Designing a minibinder against a hemerythrin domain-containing protein

The target is a hemerythrin domain-containing protein from Streptosporangiaceae.

Target sequence: MAKVVQEGDVIDVIVEQHKRIRQLFSEVTHGRGKARAKAFAELAHLLTVHEEAEEKVVHPVTRGVARGVAEARVHEEDEAKKLLGRLVEMGPDAEGFEEMFSLLKHDVDTHATNEQREEFPKLREHCDEDRLRAMAEEFRGVQALKGGQRSR

Starting binder sequence: DDDDDDEEEEAAKQRAFRLLERLVRRLKRVRKVVRKKGHEEAEEILEKAFRLFRKLMRFLVVNPDDGDEDGDREFFQNVQLLQRYIEEIERLLQ

Backbone model:
């Protein structure tokens, strides 16, 4: 008897990406040279497309149910984008990078926790499983479009 | 544009970033010596200094520039405090 394996919903996608983001933070923290630079470039890209997809697909739905919860998440993302932007300008070999990278790591970890604790339960209450799966497709679609628009 | 205030504000911000980079370089140098010697009082000041450095960097990066004179004054006071922390650590290590 074959079990039908259903693709994860948008929450599953985001949580899995949170795990990958944490892995990349660790690789940058413990890496050196080209490996560190490569890991940081991957992290910067993933954070960028991750947050854009959340802002286009996820937070608007939360805003309809819990405006303050959604607005707090967008504010956290705006600050993280500014920190990330500065880190990209500095480069991983600059003085102060490690200290500021630690600040970004803390903010992103806190943000992921706030999403999982405060936002995702609201999504599960408001959206049925079919809606959450449709949001996963929308989420990945936004990421694919934004990934193709990265600086050339 | 006949108004150069935006260029002057950006230049001042970049000077502040460069100053903080120099201060963290000094702080990292003293951290190395503090850890080698195991100097407890200097370690406590070192922890305060790194927390203050991160607060200052966050201010420069995420704070909207709306001309808040109280925020600018507090920023410069905290830069001076960071300098004093570093100088005290250096004094303790002599």
């Amino acid at each position: 008897m074959a079990k039908v394996v259903q693709e994860g919903d948008v929450i599953d996608v985001i949580v899995e990406q949170h795990k990958r983001i944490r892995q990349l933070f660790s690789e940058v923290t413990h890496g050196r040279g080209k490996a560190r630079a490569k890991a940081f470039a991957e992290l910067a890209h993933l954070l960028t497309v991750h947050e854009e997809a959340e802002e286009k697909v996820v937070h608007p739905v939360t805003r309809g149910v819990a405006r303050g919860v959604a607005e707090a998440r967008v504010h956290e993302e705006d600050e993280a984008k500014k920190l990330l932007g500065r880190l990209v300008e500095m480069g991983p070999d600059a003085e102060g990078f490690e200290e500021m990278f630690s600040l970004l790591k803390h903010d992103v970890d806190t943000h992921a926790t706030n999403e999982q604790r405060e936002e995702f339960p609201k999504l599960r209450e408001h959206c049925d499983e079919d809606r959450l799966r449709a949001m996963a497709e929308e989420f990945r679609g936004v990421q694919a479009l934004k990934g193709g628009q990265r600086s050339r | 544009d006949d108004d150069d205030d935006d260029e002057e504000e950006e230049a001042a911000k970049q000077r502040a970033f460069r100053l903080l980079e120099r201060l963290v370089r000094r702080l990292k140098r003293v951290r190395k010596v503090v850890r080698k010697k195991g100097h407890e009082e200097a370690e406590e000041i070192l922890e305060k200094a790194f927390r203050l450095f991160r607060k200052l960097m966050r201010f420069l990066v995420v704070n909207p520039d709306d001309g808040d004179e109280d925020g600018d004054r507090e920023f410069f006071q905290n830069v001076q405090l960071l300098q004093r922390y570093i100088e005290e650590i250096e004094r303790l290590l002599q």

Every structure and outcome here is a computed prediction, with no laboratory measurement behind it.

What does Q14E do to the starting design, our first parent? Q14, in the binder's first helix, only grazes target R86.

Prediction: The substitution is neutral, and the parent stays. E14 forms a salt bridge with R86, but an exposed ion pair may gain little more than it costs to pull the charges away from water.

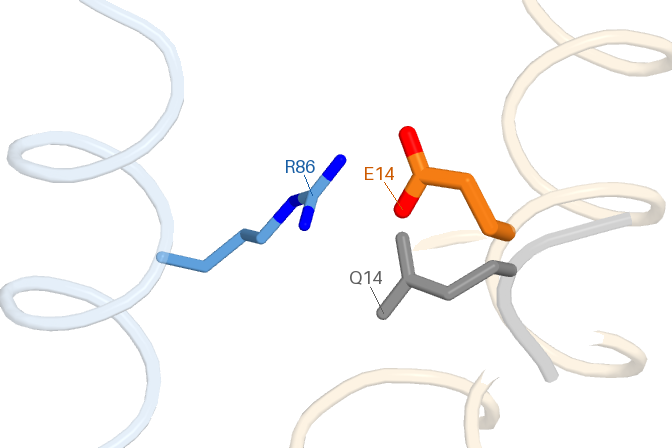
Q14E beside target R86, with the old side chain in gray, the new one in orange and target residues in blue. Throughout, dashed lines are the polar contacts of just the one model drawn; the text goes by what most predictions agree on, which may be fewer bonds.

Binder E21, further along the first helix, has a salt bridge with target R86. What happens when E21Q removes its charge?

Prediction: Predicted affinity increases, and this variant becomes the parent. Q21 lies against E95, in a target loop, and hydrogen-bonds to its backbone, while binder F17 gains contact with target M90. A neutral amide can donate a hydrogen bond and probably suits this acidic loop better than a carboxylate does.

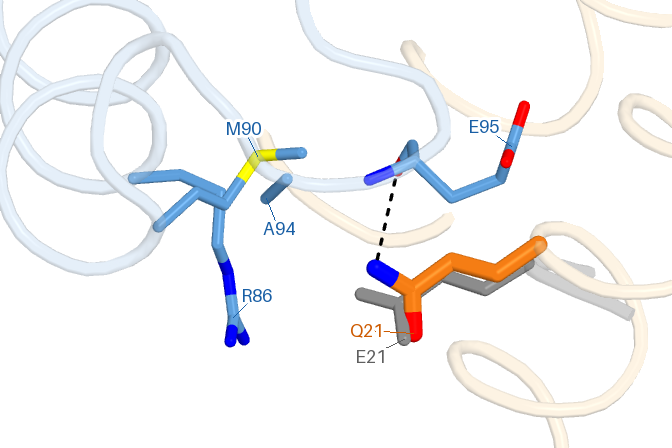
E21Q with target R86, M90, A94 and E95.

How does F17L+K28H fare? Both positions lie in the binder's first helix, where F17 rests against target R86 and M90, and K28 forms salt bridges with target E95 and E98.

Prediction: The pair is tolerated, without displacing the parent. L17 keeps R86 but loses M90, H28 hydrogen-bonds to target E99, and binder V61 picks up target M100. Either both substitutions matter little or their effects cancel.

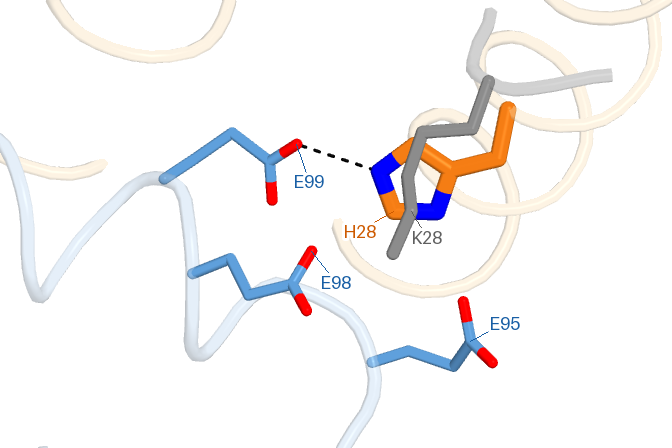
K28H with target E95, E98 and E99.

Binder V24, in the first helix, nestles against target E95 and E99. What would V24D do there?

Prediction: It is expected to hurt badly, so the parent is kept. The variant has no reliably modelled binding position. Aspartate would put a negative charge between two glutamates while removing a nonpolar surface that probably fits against their carbon stems.

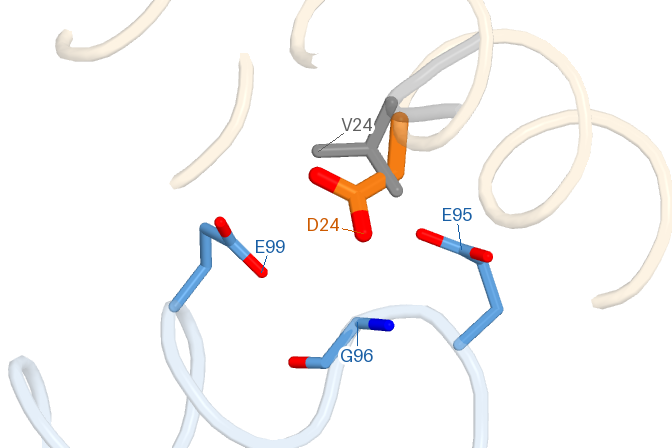
V24D overlaid on the parent's pose, with target E95, G96 and E99.

And what about V24I, which adds one carbon to the binder side chain touching target E95 and E99?

Prediction: This change is neutral, and valine stays. I24 touches the same two glutamates. The site seems content with either branched hydrophobic residue, with no evident reward for the extra bulk.

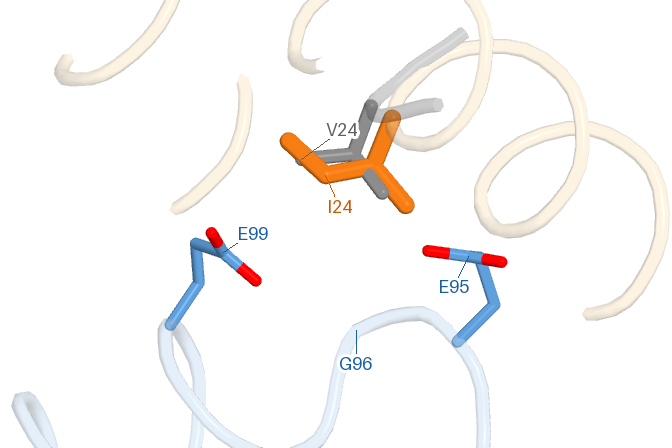
V24I with target E95, G96 and E99.

What does F17L do alone, replacing the binder ring that lies against target R86 and M90?

Prediction: The variant comes out behind and is dropped. L17 loses M90 and only brushes R86, although binder V61 gains target M100. Leucine probably lacks the reach and flat face that let phenylalanine cover both an arginine and a methionine. Since F17L+K28H was neutral, K28H may have offset this loss.

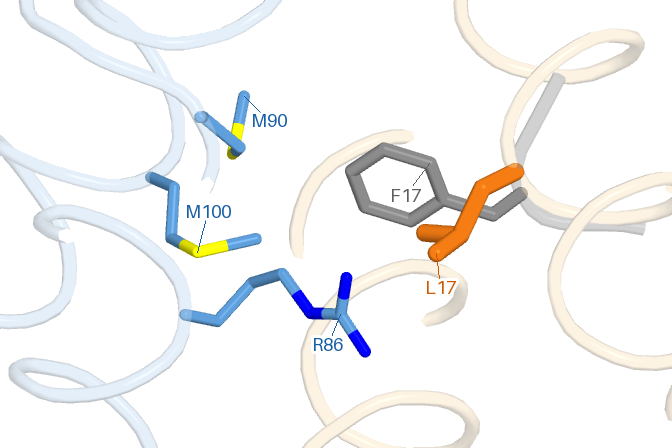
F17L with target R86, M90 and M100.

Binder K28 pairs with target E95 and E98. How does reversing its charge with K28E turn out?

Prediction: Predicted affinity decreases, and lysine is retained. The salt bridges are gone, and E28 sits close to the like charge of target E98. Repulsion in place of attraction is the likely cause.

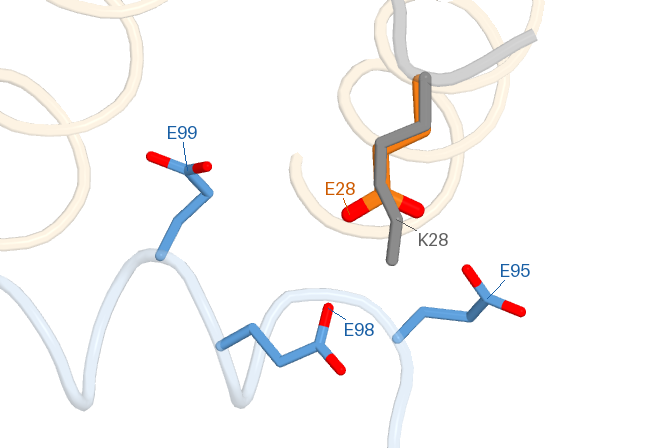
K28E with target E95, E98 and E99.

What is the effect of F17V, which puts a small branched side chain where the binder's phenylalanine meets target R86 and M90?

Prediction: It is predicted to be strongly deleterious and is not kept. V17 makes only glancing contact with R86 and none with M90. Valine is shorter than leucine and less suited to a helix, and either could explain the larger loss.

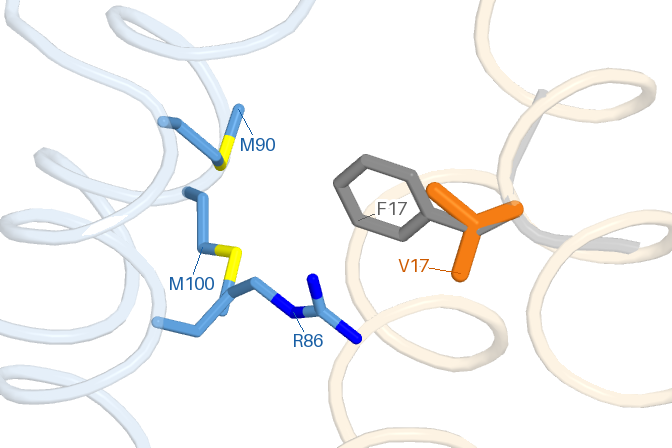
F17V with target R86, M90 and M100.

In the binder's second helix, F50 leans on target E99. What follows from F50N?

Prediction: The variant falls far behind the parent and is discarded. No dependable arrangement of the complex emerges. Asparagine is small and polar, so it probably cannot replace the ring's broad contact with E99, and it may also weaken packing within the binder.

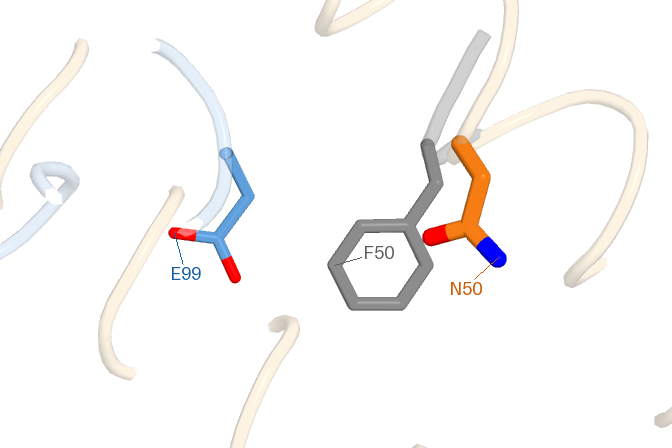
F50N overlaid on the parent's pose, with target E99.

How does K28L fare, placing a hydrophobic residue where the binder's lysine forms salt bridges with target E95 and E98?

Prediction: Leucine is expected to be very damaging, and the parent stands. Where this variant would sit on the target is uncertain. Leucine offers the nearby carboxylates neither a charge nor a hydrogen bond. It does worse than glutamate did, which suggests that polarity matters here as well as charge.

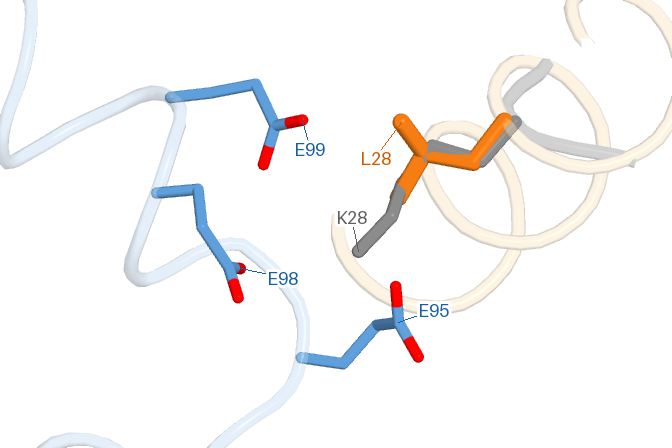
K28L overlaid on the parent's pose, with target E95, E98 and E99.

What about F17E+R25K, both in the binder's first helix? F17 contacts target R86 and M90, while R25 lies along target E95 and forms a salt bridge with it.

Prediction: Predicted affinity drops sharply, and neither substitution is carried forward. E17 makes a salt bridge with R86 but leaves M90, and K25 still touches E95 without the ion pair. Binder Q21 loses its hold on E95, though binder V61 gains target M100. Losing the ring would fit the earlier results at position 17, but the blame cannot be divided between the two changes.

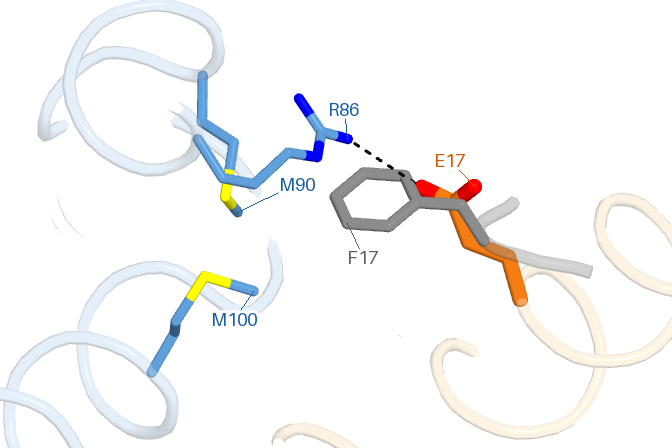
F17E with target R86, M90 and M100.

Binder Q21 touches target E95 and hydrogen-bonds to its backbone. What happens with Q21N, the same amide on a shorter stem?

Prediction: The change is heavily deleterious, so glutamine remains. The complex can no longer be modelled with confidence. With one methylene fewer, the amide may fall short of the target backbone, and asparagine is also a poorer helix former.

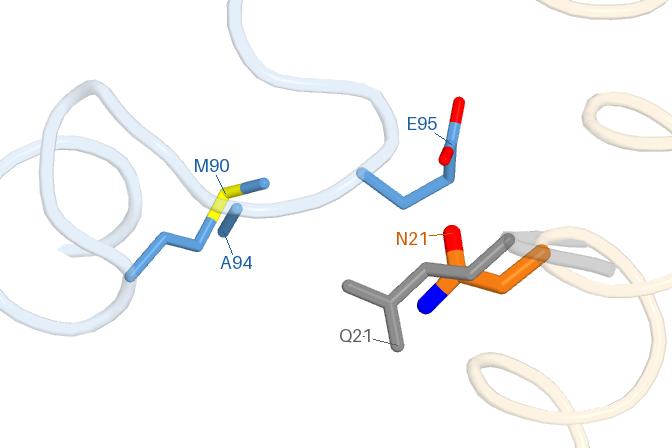
Q21N overlaid on the parent's pose, with target M90, A94 and E95.

What does V24S do to the binder position that sits against target E95 and E99?

Prediction: Serine is expected to hurt a great deal and is not adopted. No convincing bound pose is found. Because serine is uncharged, repulsion cannot be the whole story at this position. Taken together, aspartate, isoleucine and serine point to a need for nonpolar bulk.

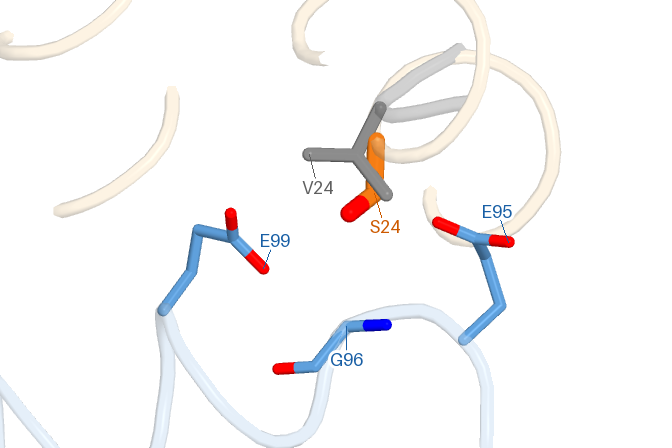
V24S overlaid on the parent's pose, with target E95, G96 and E99.

R54, in the binder's second helix, makes only light contact with target E99 and L103. How does R54K compare?

Prediction: The substitution is beneficial, giving a new parent that carries E21Q+R54K. K54 hydrogen-bonds to target S102. The charge is unchanged, so the gain may come from a slimmer side chain settling against the target helix more easily than arginine's broad tip.

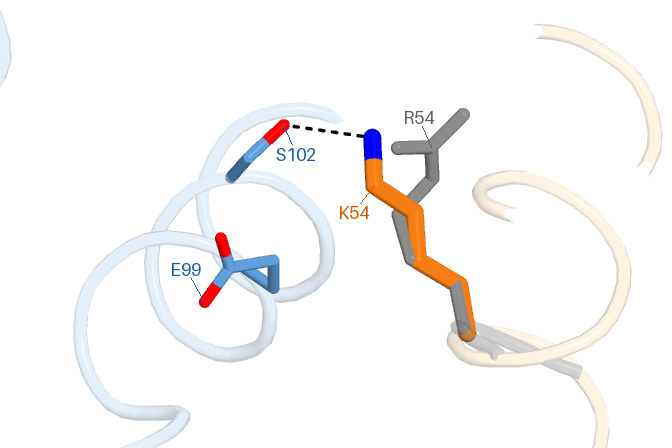
R54K with target E99 and S102.

In this parent, binder F17 contacts target R86, M90 and M100. What comes of F17N?

Prediction: The variant comes out well behind, and phenylalanine stays. N17 hydrogen-bonds to R86 but leaves both methionines. Binder V24 loses target E99 and binder V62 loses its backbone hydrogen bond to target K82, while binder K54 and V61 gain contact with target E99 and M100, respectively. A polar link to R86 seems a poor substitute for covering the hydrophobic patch beside it.

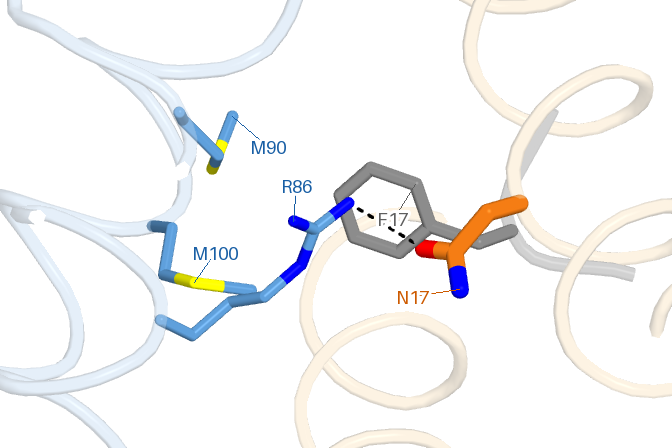
F17N with target R86, M90 and M100.

Binder K28 now forms salt bridges with target E95 and E99. What is the result of K28M, which keeps a long, flexible side chain but removes the charge?

Prediction: Methionine is predicted to be severely damaging and is set aside. The binder's placement becomes unreliable, as it did with leucine. Lysine's shape is apparently not enough without a polar group to meet the glutamates.

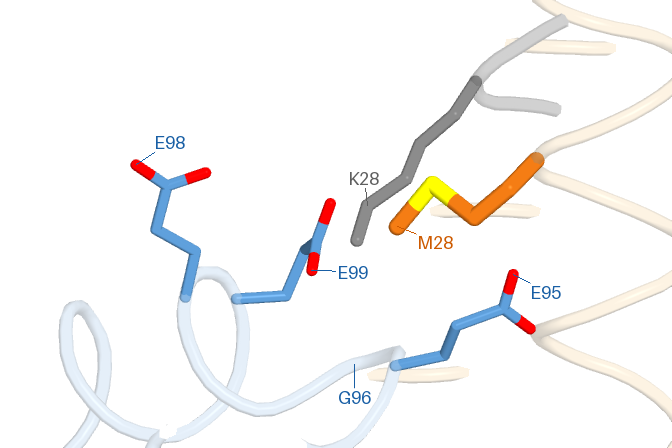
K28M overlaid on the parent's pose, with target E95, G96, E98 and E99.

How does Q14E+F76E turn out? Binder Q14 just skims target R86, and F76, in the binder's third helix, has no consistent contact with the target.

Prediction: Together they are advantageous, and both join the parent. E14 forms a salt bridge with R86, while E76 also makes no lasting target contact. Q14E made the same bridge to no benefit in the starting design, and F76E has not been tried alone, so neither can take the credit. The contacts do not settle the cause.

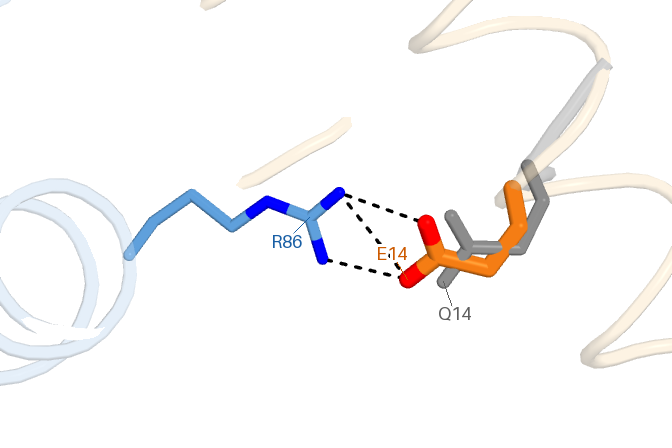
Q14E with target R86.

In the current parent, binder K28 makes salt bridges with target E95, E98 and E99. What does K28H do on its own?

Prediction: Predicted affinity rises, and the substitution is kept. H28 hydrogen-bonds to target E99, and binder F53 gains contact with target G96. Histidine can donate a hydrogen bond, unlike leucine or methionine, and lacks glutamate's negative charge. Its compact ring may also let the binder sit closer to the target loop. This agrees with the earlier suggestion that K28H compensated for F17L.

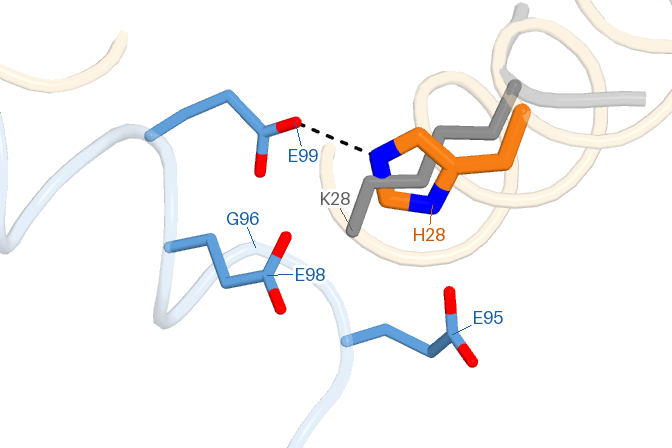
K28H with target E95, G96, E98 and E99.

That variant is the best design overall. It carries Q14E+E21Q+K28H+R54K+F76E, comes out far ahead of the start in the prediction, and has a confidently modelled interface.

Final binder sequence: DDDDDDEEEEAAKERAFRLLQRLVRRLHRVRKVVRKKGHEEAEEILEKAFRLFKKLMRFLVVNPDDGDEDGDREFEQNVQLLQRYIEEIERLLQ

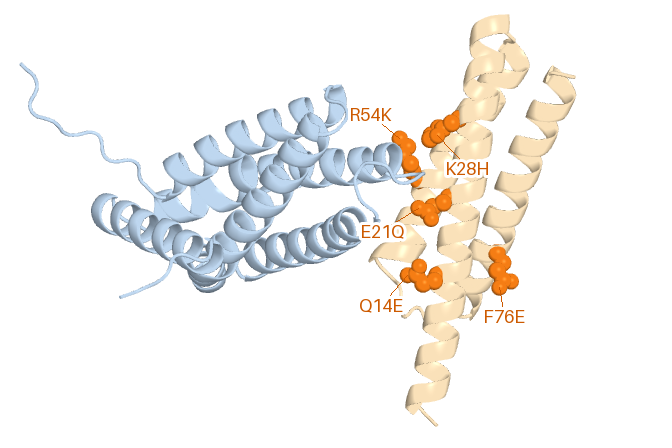
The whole final complex, with the target in pale blue, the binder in pale orange and the side chains that differ from the start as orange spheres.

The predictions favor a binder that combines nonpolar packing with well-placed hydrogen bonds. On its first helix, they favor phenylalanine at 17 to cover target R86, M90 and M100, glutamine at 21 to reach the backbone of target E95, and valine or isoleucine at 24 against target E95 and E99. Position 28 does best with a hydrogen-bond donor facing the target's glutamates, with histidine ahead of lysine. Binder R25 also rests on target E95, though it was never changed alone, and E14 and E76 are supported only as a pair.

On the binder's second helix, the predictions favor keeping F50 against target E99 and using lysine at 54, which ends up against target E99 and L103. The rest of that helix's contacts went untested. Binder F53 meets target G96 and E99, binder M57 meets target M100, and binder R58 touches target L103 and pairs with target D107. Binder V61 and V62 between them cover target E79, K82, L83 and R86.

The changes predicted to hurt are smaller or polar residues at binder position 17, asparagine at 21 or 50, small polar residues at 24, and acidic or purely hydrophobic residues at 28. Salt bridges alone are a poor guide on this target, since two of the favored substitutions give them up for a hydrogen bond and added packing.